Student: What is the target?

Tutor: A VapC family toxin from a type II toxin-antitoxin system in Flavobacteriales.

Student: And the site? We start with a 75-residue minibinder.

Target: MRILIDANIIIYSAHKDKESLRKWLQKQSLSISSINQLEVLGYHKITKEEIVLSKNFFSLCQIISITQTIIEEAIKFRQEKSMSLGDSIVAASAKENNLPIATANIKDFEHI

Binder: MDEDDEEEEEEIEELRELLKIIDEDGDEEEIRRAIYLMDKFIERAQERGKEMSPETKRLFIEVFFLLYQLLVKRN

Predicted structure:
Amino acid sequence: MRILIDANIIIYSAHKDKESLRKWLQKQSLSISSINQLEVLGYHKITKEEIVLSKNFFSLCQIISITQTIIEEAIKFRQEKSMSLGDSIVAASAKENNLPIATANIKDFEHI
Amino acid sequence: MDEDDEEEEEEIEELRELLKIIDEDGDEEEIRRAIYLMDKFIERAQERGKEMSPETKRLFIEVFFLLYQLLVKRN
């Protein structure tokens, strides 16, 4: 199944009690938005080990580019409800690509 | 099966053994070695233009999820 993940699901699924979620995720065709790459790899305290591990993970995912159409849809989402820039781009990317979102932060996406 | 395929199988088996150790109570050196093996494997596959098997992709995704939490918690 093709799914769009956000960066928060990575952190959430890594908890010890989320083994069944990790097993489910590894069976899926993972997509991630370029905005989530930026959030992870662009963190000012990221370590070299985290960079290597994360870049290798992203090489296993389909990367969804941020198009002008996605920006326009993200603008509409943010006008409807308070959302972070990243969440709005993830939501818009999912809508434009007809992908379900796997997220730990479902409250931020409920209005969409 | 050629020489490159045997190397990949050896690297995969080494990685599986490291993950068992890390899952039980691995130290930083074992974690760094696991990251190195995955990185080396991916780099070699890219240089040869060879697609990974679905099983190898699942293993590497498992490696990521297990190790990422351990790295973030240490920092």

Tutor: The site is mostly helical, with the target's hydrophobic Ile10, Leu53, Phe57 and Leu60 among polar neighbours. The binder meets it with helices 2 and 3. All structures and outcomes here are computed, not measured. Residues are the binder's unless assigned to the target.

Student: What about asparagine in place of Gln46, isoleucine in place of Phe64 and serine in place of Tyr68?

Tutor: That variant is predicted to be very damaging, with no reliable placement. Gln46 was peripheral, but both helix 3 rings touched target Ile10, and Phe64 also met target Leu53 and Phe57. Smaller side chains probably leave that patch uncovered.

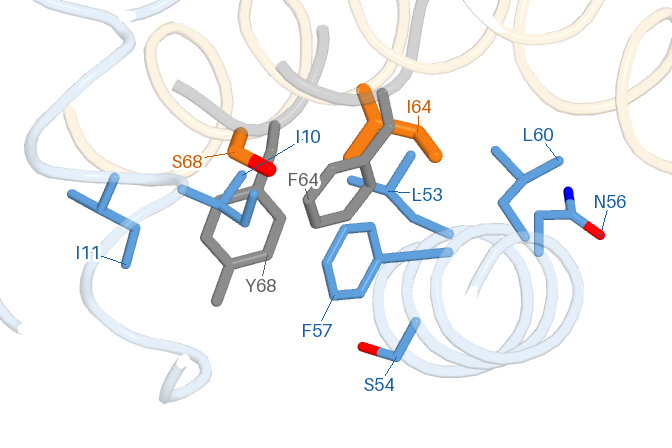
Ile64 and Ser68 near target Ile10, Leu53 and Phe57, with old side chains gray, new ones orange and target residues blue. In every panel, a dashed line is a polar contact in that particular model; the text follows the consensus of the predictions, so the two can differ.

Student: Isoleucine in place of Asp39, methionine in place of Phe64 and glutamate in place of Phe65?

Tutor: It scores far below the baseline, and its position is uncertain. Asp39, on helix 2, hydrogen-bonded to target Asn56, which isoleucine's side chain cannot do. Glutamate brings charge where Phe65 lay against target Ile10, Leu25 and Phe57.

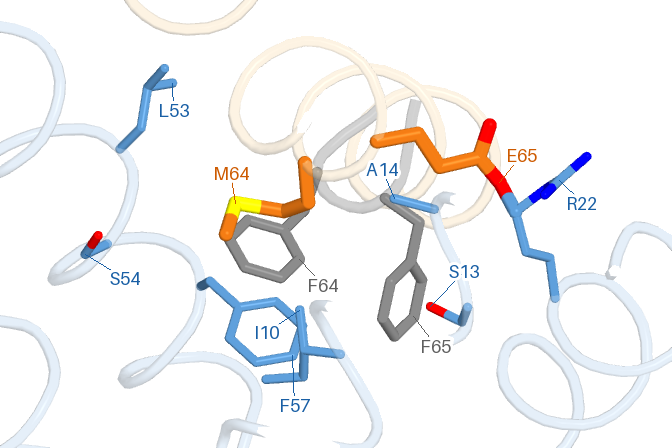
Glu65 and Met64 near target Ile10, Arg22 and Phe57.

Student: Tyrosine in place of Asp39, asparagine in place of Phe65 and phenylalanine in place of Gln69?

Tutor: By the model, this is far less likely to bind. No dependable complex emerges, though small, polar asparagine seems a poor substitute for Phe65's broad hydrophobic surface.

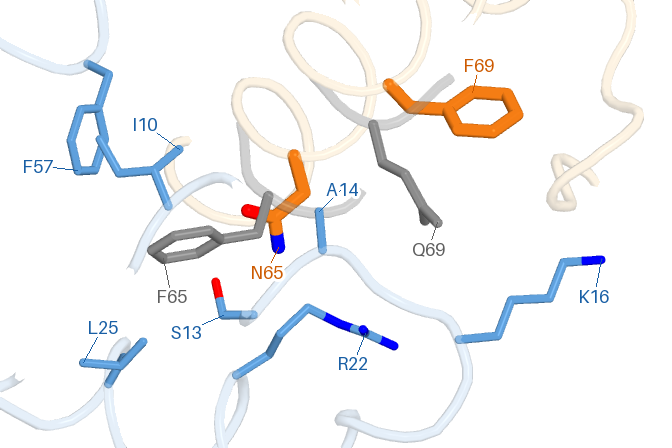
Asn65 and Phe69 near target Ala14 and Arg22, with the variant laid onto the earlier pose.

Student: Leucine in place of Met38, valine in place of Asp39 and phenylalanine in place of Gln69?

Tutor: Expect it to hurt badly; the model cannot place it securely. Met38 and Asp39 both met target Asn56, and Gln69 touched target Ala14, so changes around the aromatic core appear to matter too.

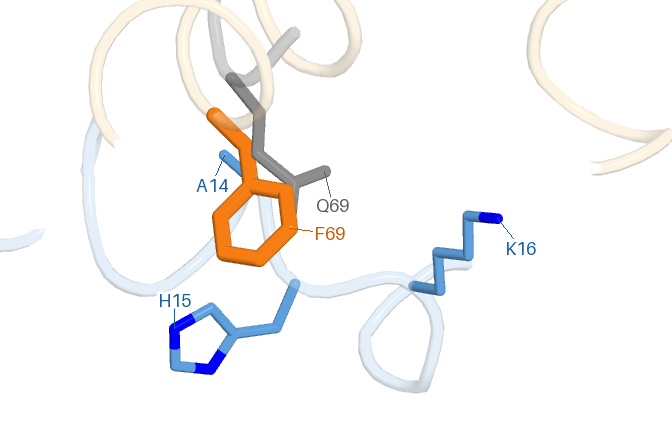
Phe69 near target Ala14, His15 and Lys16.

Student: Asparagine in place of Asp39 and tyrosine in place of Phe64?

Tutor: The pair is predicted to bind worse. Asn39 bonds to target Glu49's backbone instead of target Asn56. Tyr64 keeps target Leu53 and Phe57 but trades target Ile10 for Ser54; perhaps its hydroxyl fits poorly.

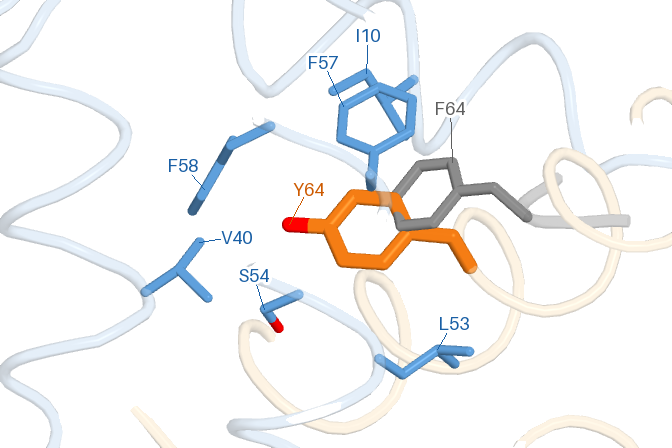
Tyr64 near target Ile10, Leu53, Ser54 and Phe57.

Student: Threonine in place of Ile35, leucine in place of Ile42 and leucine in place of Phe65?

Tutor: These are predicted to be severely damaging, leaving no trustworthy arrangement. The isoleucines touched target Val52 and Asn56 respectively. Leucine may lack Phe65's reach, but the effects cannot be separated.

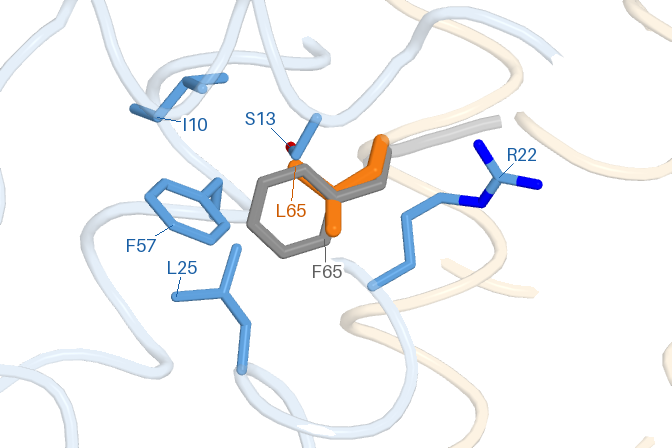
Leu65 near target Ile10, Arg22 and Phe57.

Student: Leucine in place of Phe60 and isoleucine in place of Leu71?

Tutor: This scores above the baseline and replaces it. On helix 3, the binder's Leu60 settles against the target's Leu60, which phenylalanine only grazed. Ile71 keeps target Glu49 and Glu50 and adds target Leu53, suggesting a closer hydrophobic fit.

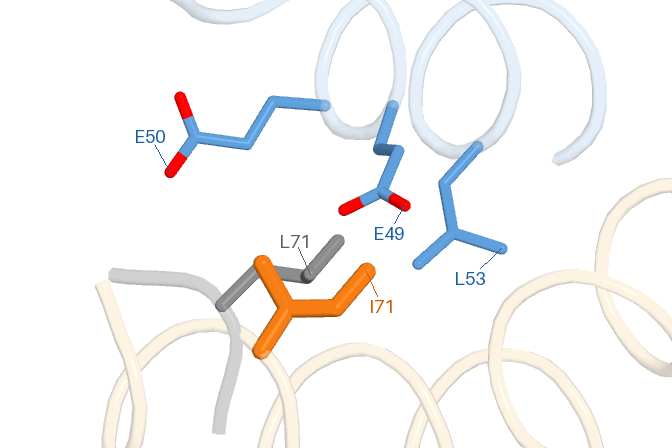
Ile71 near target Glu49, Glu50 and Leu53.

Student: Methionine in place of Leu15, leucine in place of Lys73 and glutamine in place of Asn75?

Tutor: They are expected to help, and all carry forward. None of the old residues made lasting target contact, nor does Met15. Leu73 now touches target Ala14 and His15, while terminal Gln75 hydrogen-bonds with target Lys16. Extending the interface to this loop is the likely benefit.

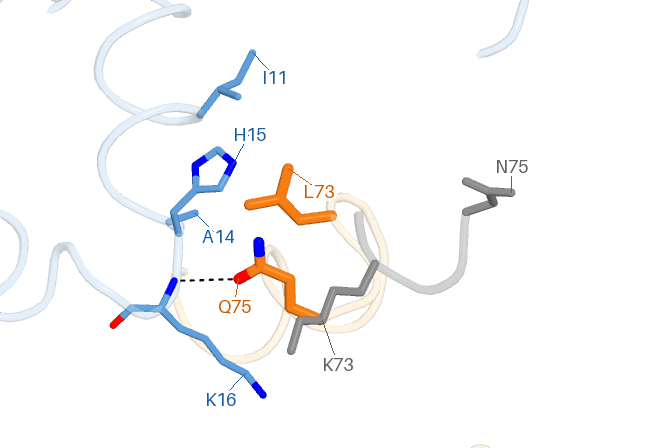
Gln75 and Leu73 near target Ala14, His15 and Lys16, with the old binder laid onto the new pose.

Student: Leucine in place of Arg58, leucine in place of Phe64 and alanine in place of Leu67?

Tutor: The result scores far below the baseline. Leu58 still meets target Gln26, and Ala67 still meets target Leu53, though with less surface. Leu64 trades target Ile10 for Asn56, and helix 2 loses contacts with target Val52. Shrinking two neighbouring side chains together may loosen the fit.

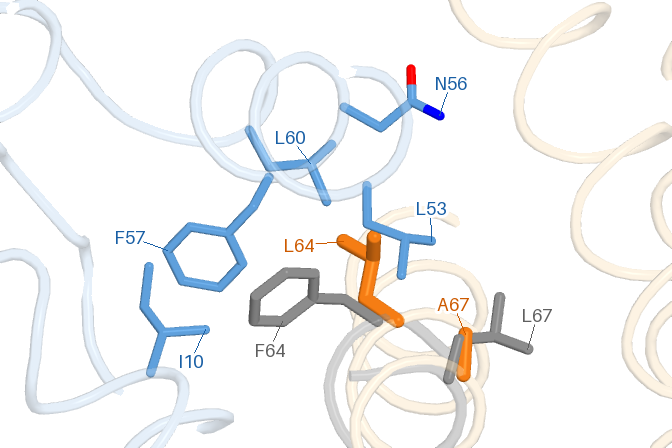
Leu64 and Ala67 near target Ile10, Leu53 and Phe57.

Student: Serine in place of Glu62 and tyrosine in place of Gln69?

Tutor: They are predicted to be tolerated, without gain, so the baseline stays. Ser62 gains a hydrogen bond to target Gln26, but Tyr69 loses glutamine's bond to target Ala14's backbone, and Gln75's bonds to the loop disappear. These may cancel.

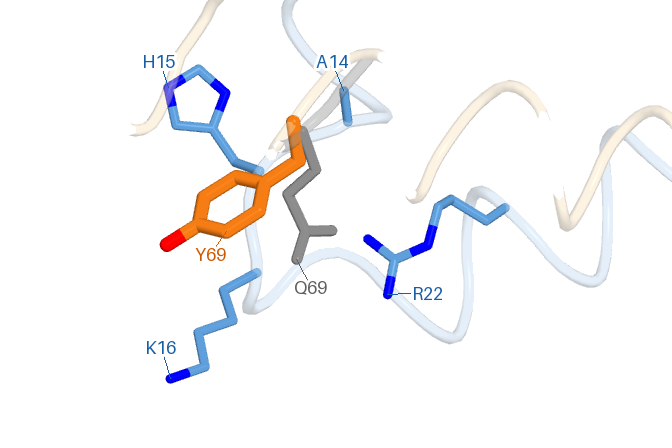
Tyr69 near target Ala14 and Lys16.

Student: Phenylalanine in place of Ile35, valine in place of Phe64 and lysine in place of Val72?

Tutor: That is predicted to bind much worse. Phe35 trades target Glu49 for Leu53, and Lys72 gains a salt bridge to target Glu50. But Val64 reaches only target Phe57, and Tyr68 leaves target Ile11 and Ala14. The bridge apparently cannot compensate.

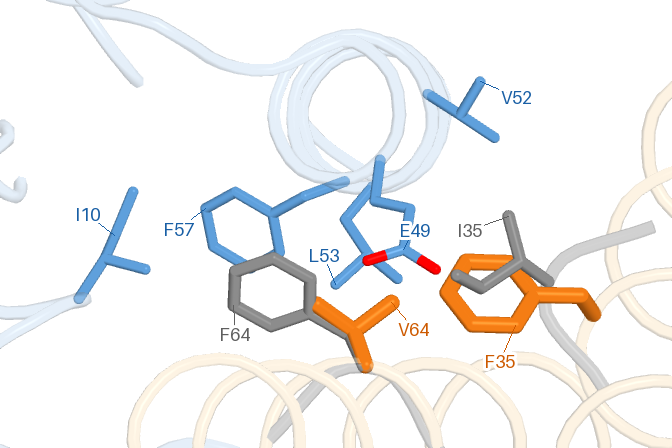
Val64 and Phe35 near target Val52, Leu53 and Phe57.

Student: Histidine in place of Phe64, isoleucine in place of Phe65 and histidine in place of Tyr68?

Tutor: The model finds it far less likely to bind and gives no credible placement. All three large rings become smaller or more polar, presumably a poor match for the hydrophobic surface they covered.

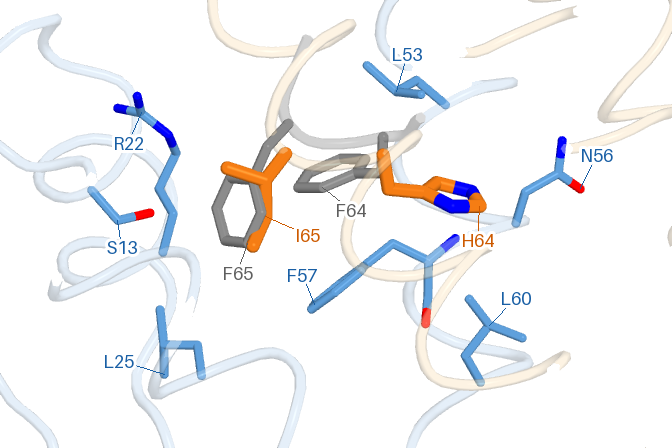
Ile65 and His64 near target Arg22, Leu53 and Phe57.

Student: Isoleucine in place of Leu60, tryptophan in place of Tyr68 and methionine in place of Leu73?

Tutor: These are expected to hurt greatly. Ile60 still touches target Leu60, but bulkier Trp68 leaves target Ile11 and Ala14 for Ile10 and Glu50, and Met73 loses the loop. Phe65 also loses contacts, suggesting that helix 3 sits differently.

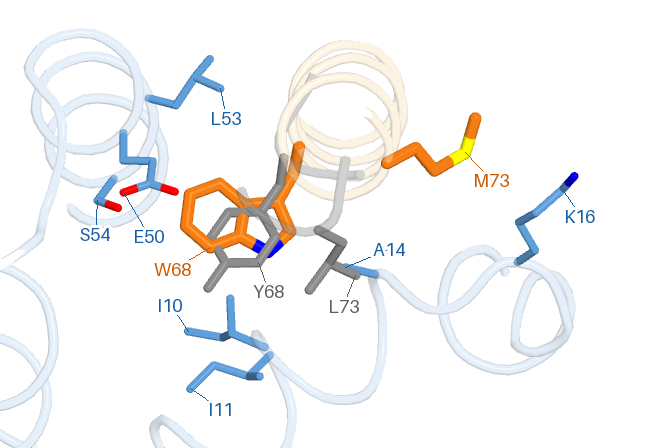
Trp68 and Met73 near target Ile10, Ala14 and Glu50.

Student: Alanine in place of Ile35, glutamate in place of Met52 and asparagine in place of Phe64?

Tutor: It scores below the baseline. Ala35 loses target Glu49 and Val52, and Glu52, in a loop, loses target Leu60. Asn64 exchanges the ring's packing for a hydrogen bond to target Leu53's backbone, probably an insufficient return.

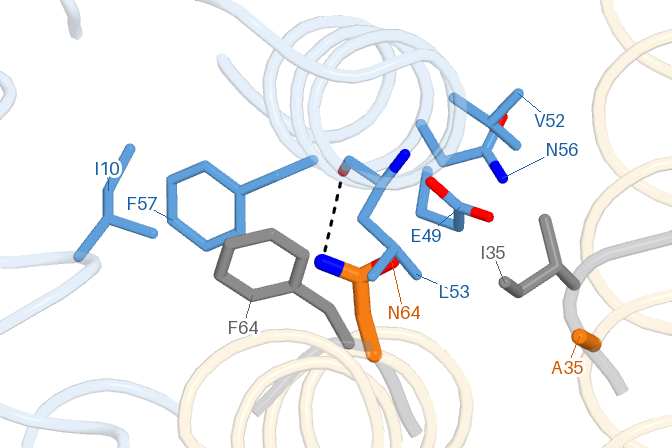
Asn64 and Ala35 near target Val52, Leu53 and Phe57.

Student: Leucine in place of Met38, methionine in place of Ile61 and valine in place of Gln69?

Tutor: Binding is predicted to be worse. Position 38 remains marginal, and Met61 adds target Leu30, Phe57 and Leu60. However, Val69 loses the bond to target Ala14's backbone, and Phe65 leaves target Ser13 and Ala14, which may outweigh those gains.

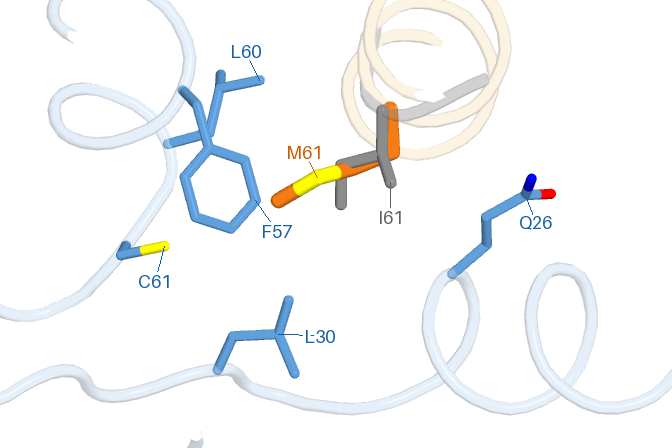
Met61 near target Gln26, Leu30, Phe57 and Leu60.

Student: Glutamate in place of Arg58, leucine in place of Phe64 and arginine in place of Gln69?

Tutor: The combination is predicted to be advantageous and becomes the baseline. Glu58 keeps target Gln26 and forms a salt bridge with target Lys27, which arginine would tend to repel. Arg69 lies against target Ala14 and Lys16. Leu64 again gives up target Ile10, so its earlier poor showing probably depended on the accompanying substitutions.

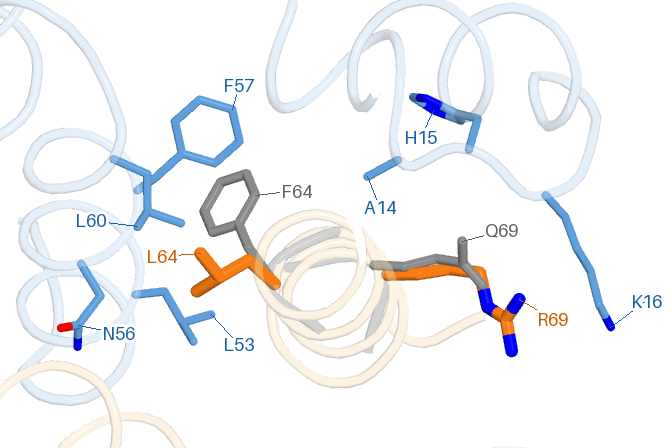
Leu64 and Arg69 near target Ala14, Lys16, Leu53 and Phe57.

Student: Tyrosine in place of Arg32, isoleucine in place of Met52 and phenylalanine in place of Leu64?

Tutor: By the model, this is more likely to bind, so it is kept. On helix 2, Tyr32 replaces a salt bridge to target Glu49 with a hydrogen bond and packing. Ile52 only skims target Leu60, which Ile42 now meets. Phe64 regains target Ile10, plausibly helping, though its effect is not isolated.

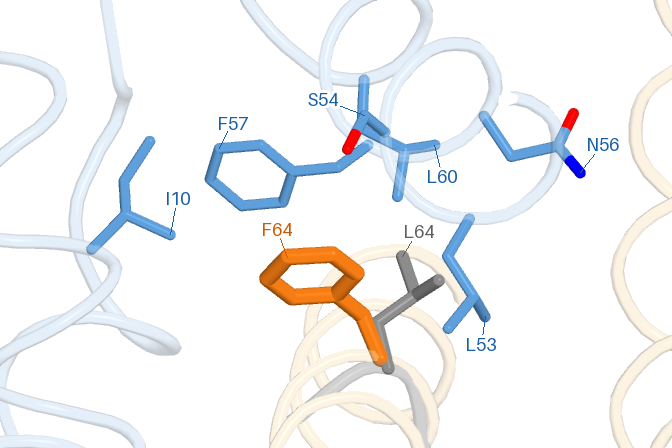
Phe64 near target Ile10, Leu53 and Phe57.

Student: Glutamine in place of Glu11, histidine in place of Ile35 and leucine in place of Ile61?

Tutor: It scores about level with the baseline, which stays. Position 11 remains off the interface. His35 bonds to target Glu49's backbone and Leu61 adds target Leu30 and Leu60, but Gln75 loses its hold on the loop, possibly offsetting them.

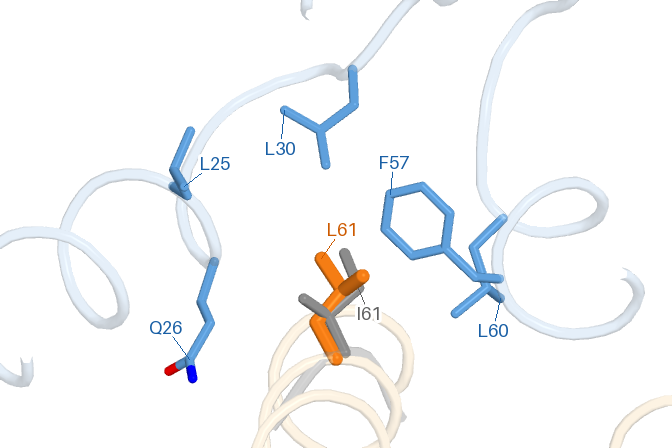
Leu61 near target Gln26, Leu30, Phe57 and Leu60.

Student: Which design is best overall?

Tutor: The one carrying Met15, Tyr32, Ile52, Glu58, Leu60, Arg69, Ile71, Leu73 and Gln75. It is predicted to bind far better than the start, with a confidently modelled interface.

Final binder: MDEDDEEEEEEIEEMRELLKIIDEDGDEEEIYRAIYLMDKFIERAQERGKEISPETKELLIEVFFLLYRLIVLRQ

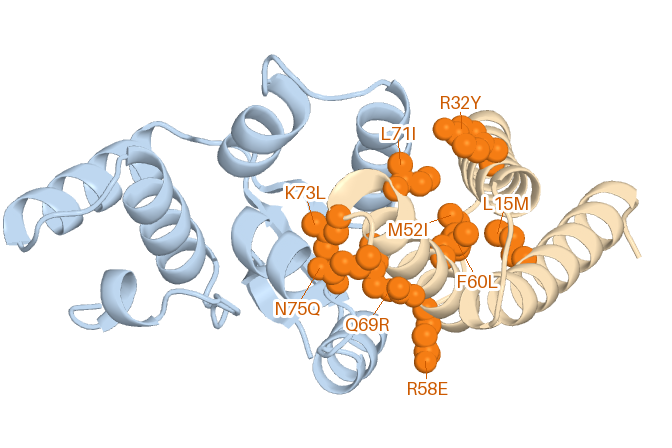
The final complex, with the target pale blue, the binder pale orange and side chains that differ from the start as orange spheres.

Student: What does this target want from a binder?

Tutor: The predictions favor an aromatic core of Phe64, Phe65 and Tyr68 over target Ile10, Ile11, Ala14, Leu53 and Phe57, supported by aliphatic side chains at 60, 61 and 67. Around it, they favor Asp39 bonding to target Asn56, Tyr32 to target Glu49, and Glu58 pairing with target Lys27. Leu73 and Gln75 extend the interface to the target's His15 loop.

They argue against replacing Asp39, Phe65 or Tyr68, and against small or polar residues at 64, where leucine can serve in some settings. Since substitutions always came in groups, these preferences are inferences, but new contacts at the edge seem unable to repay a disrupted core.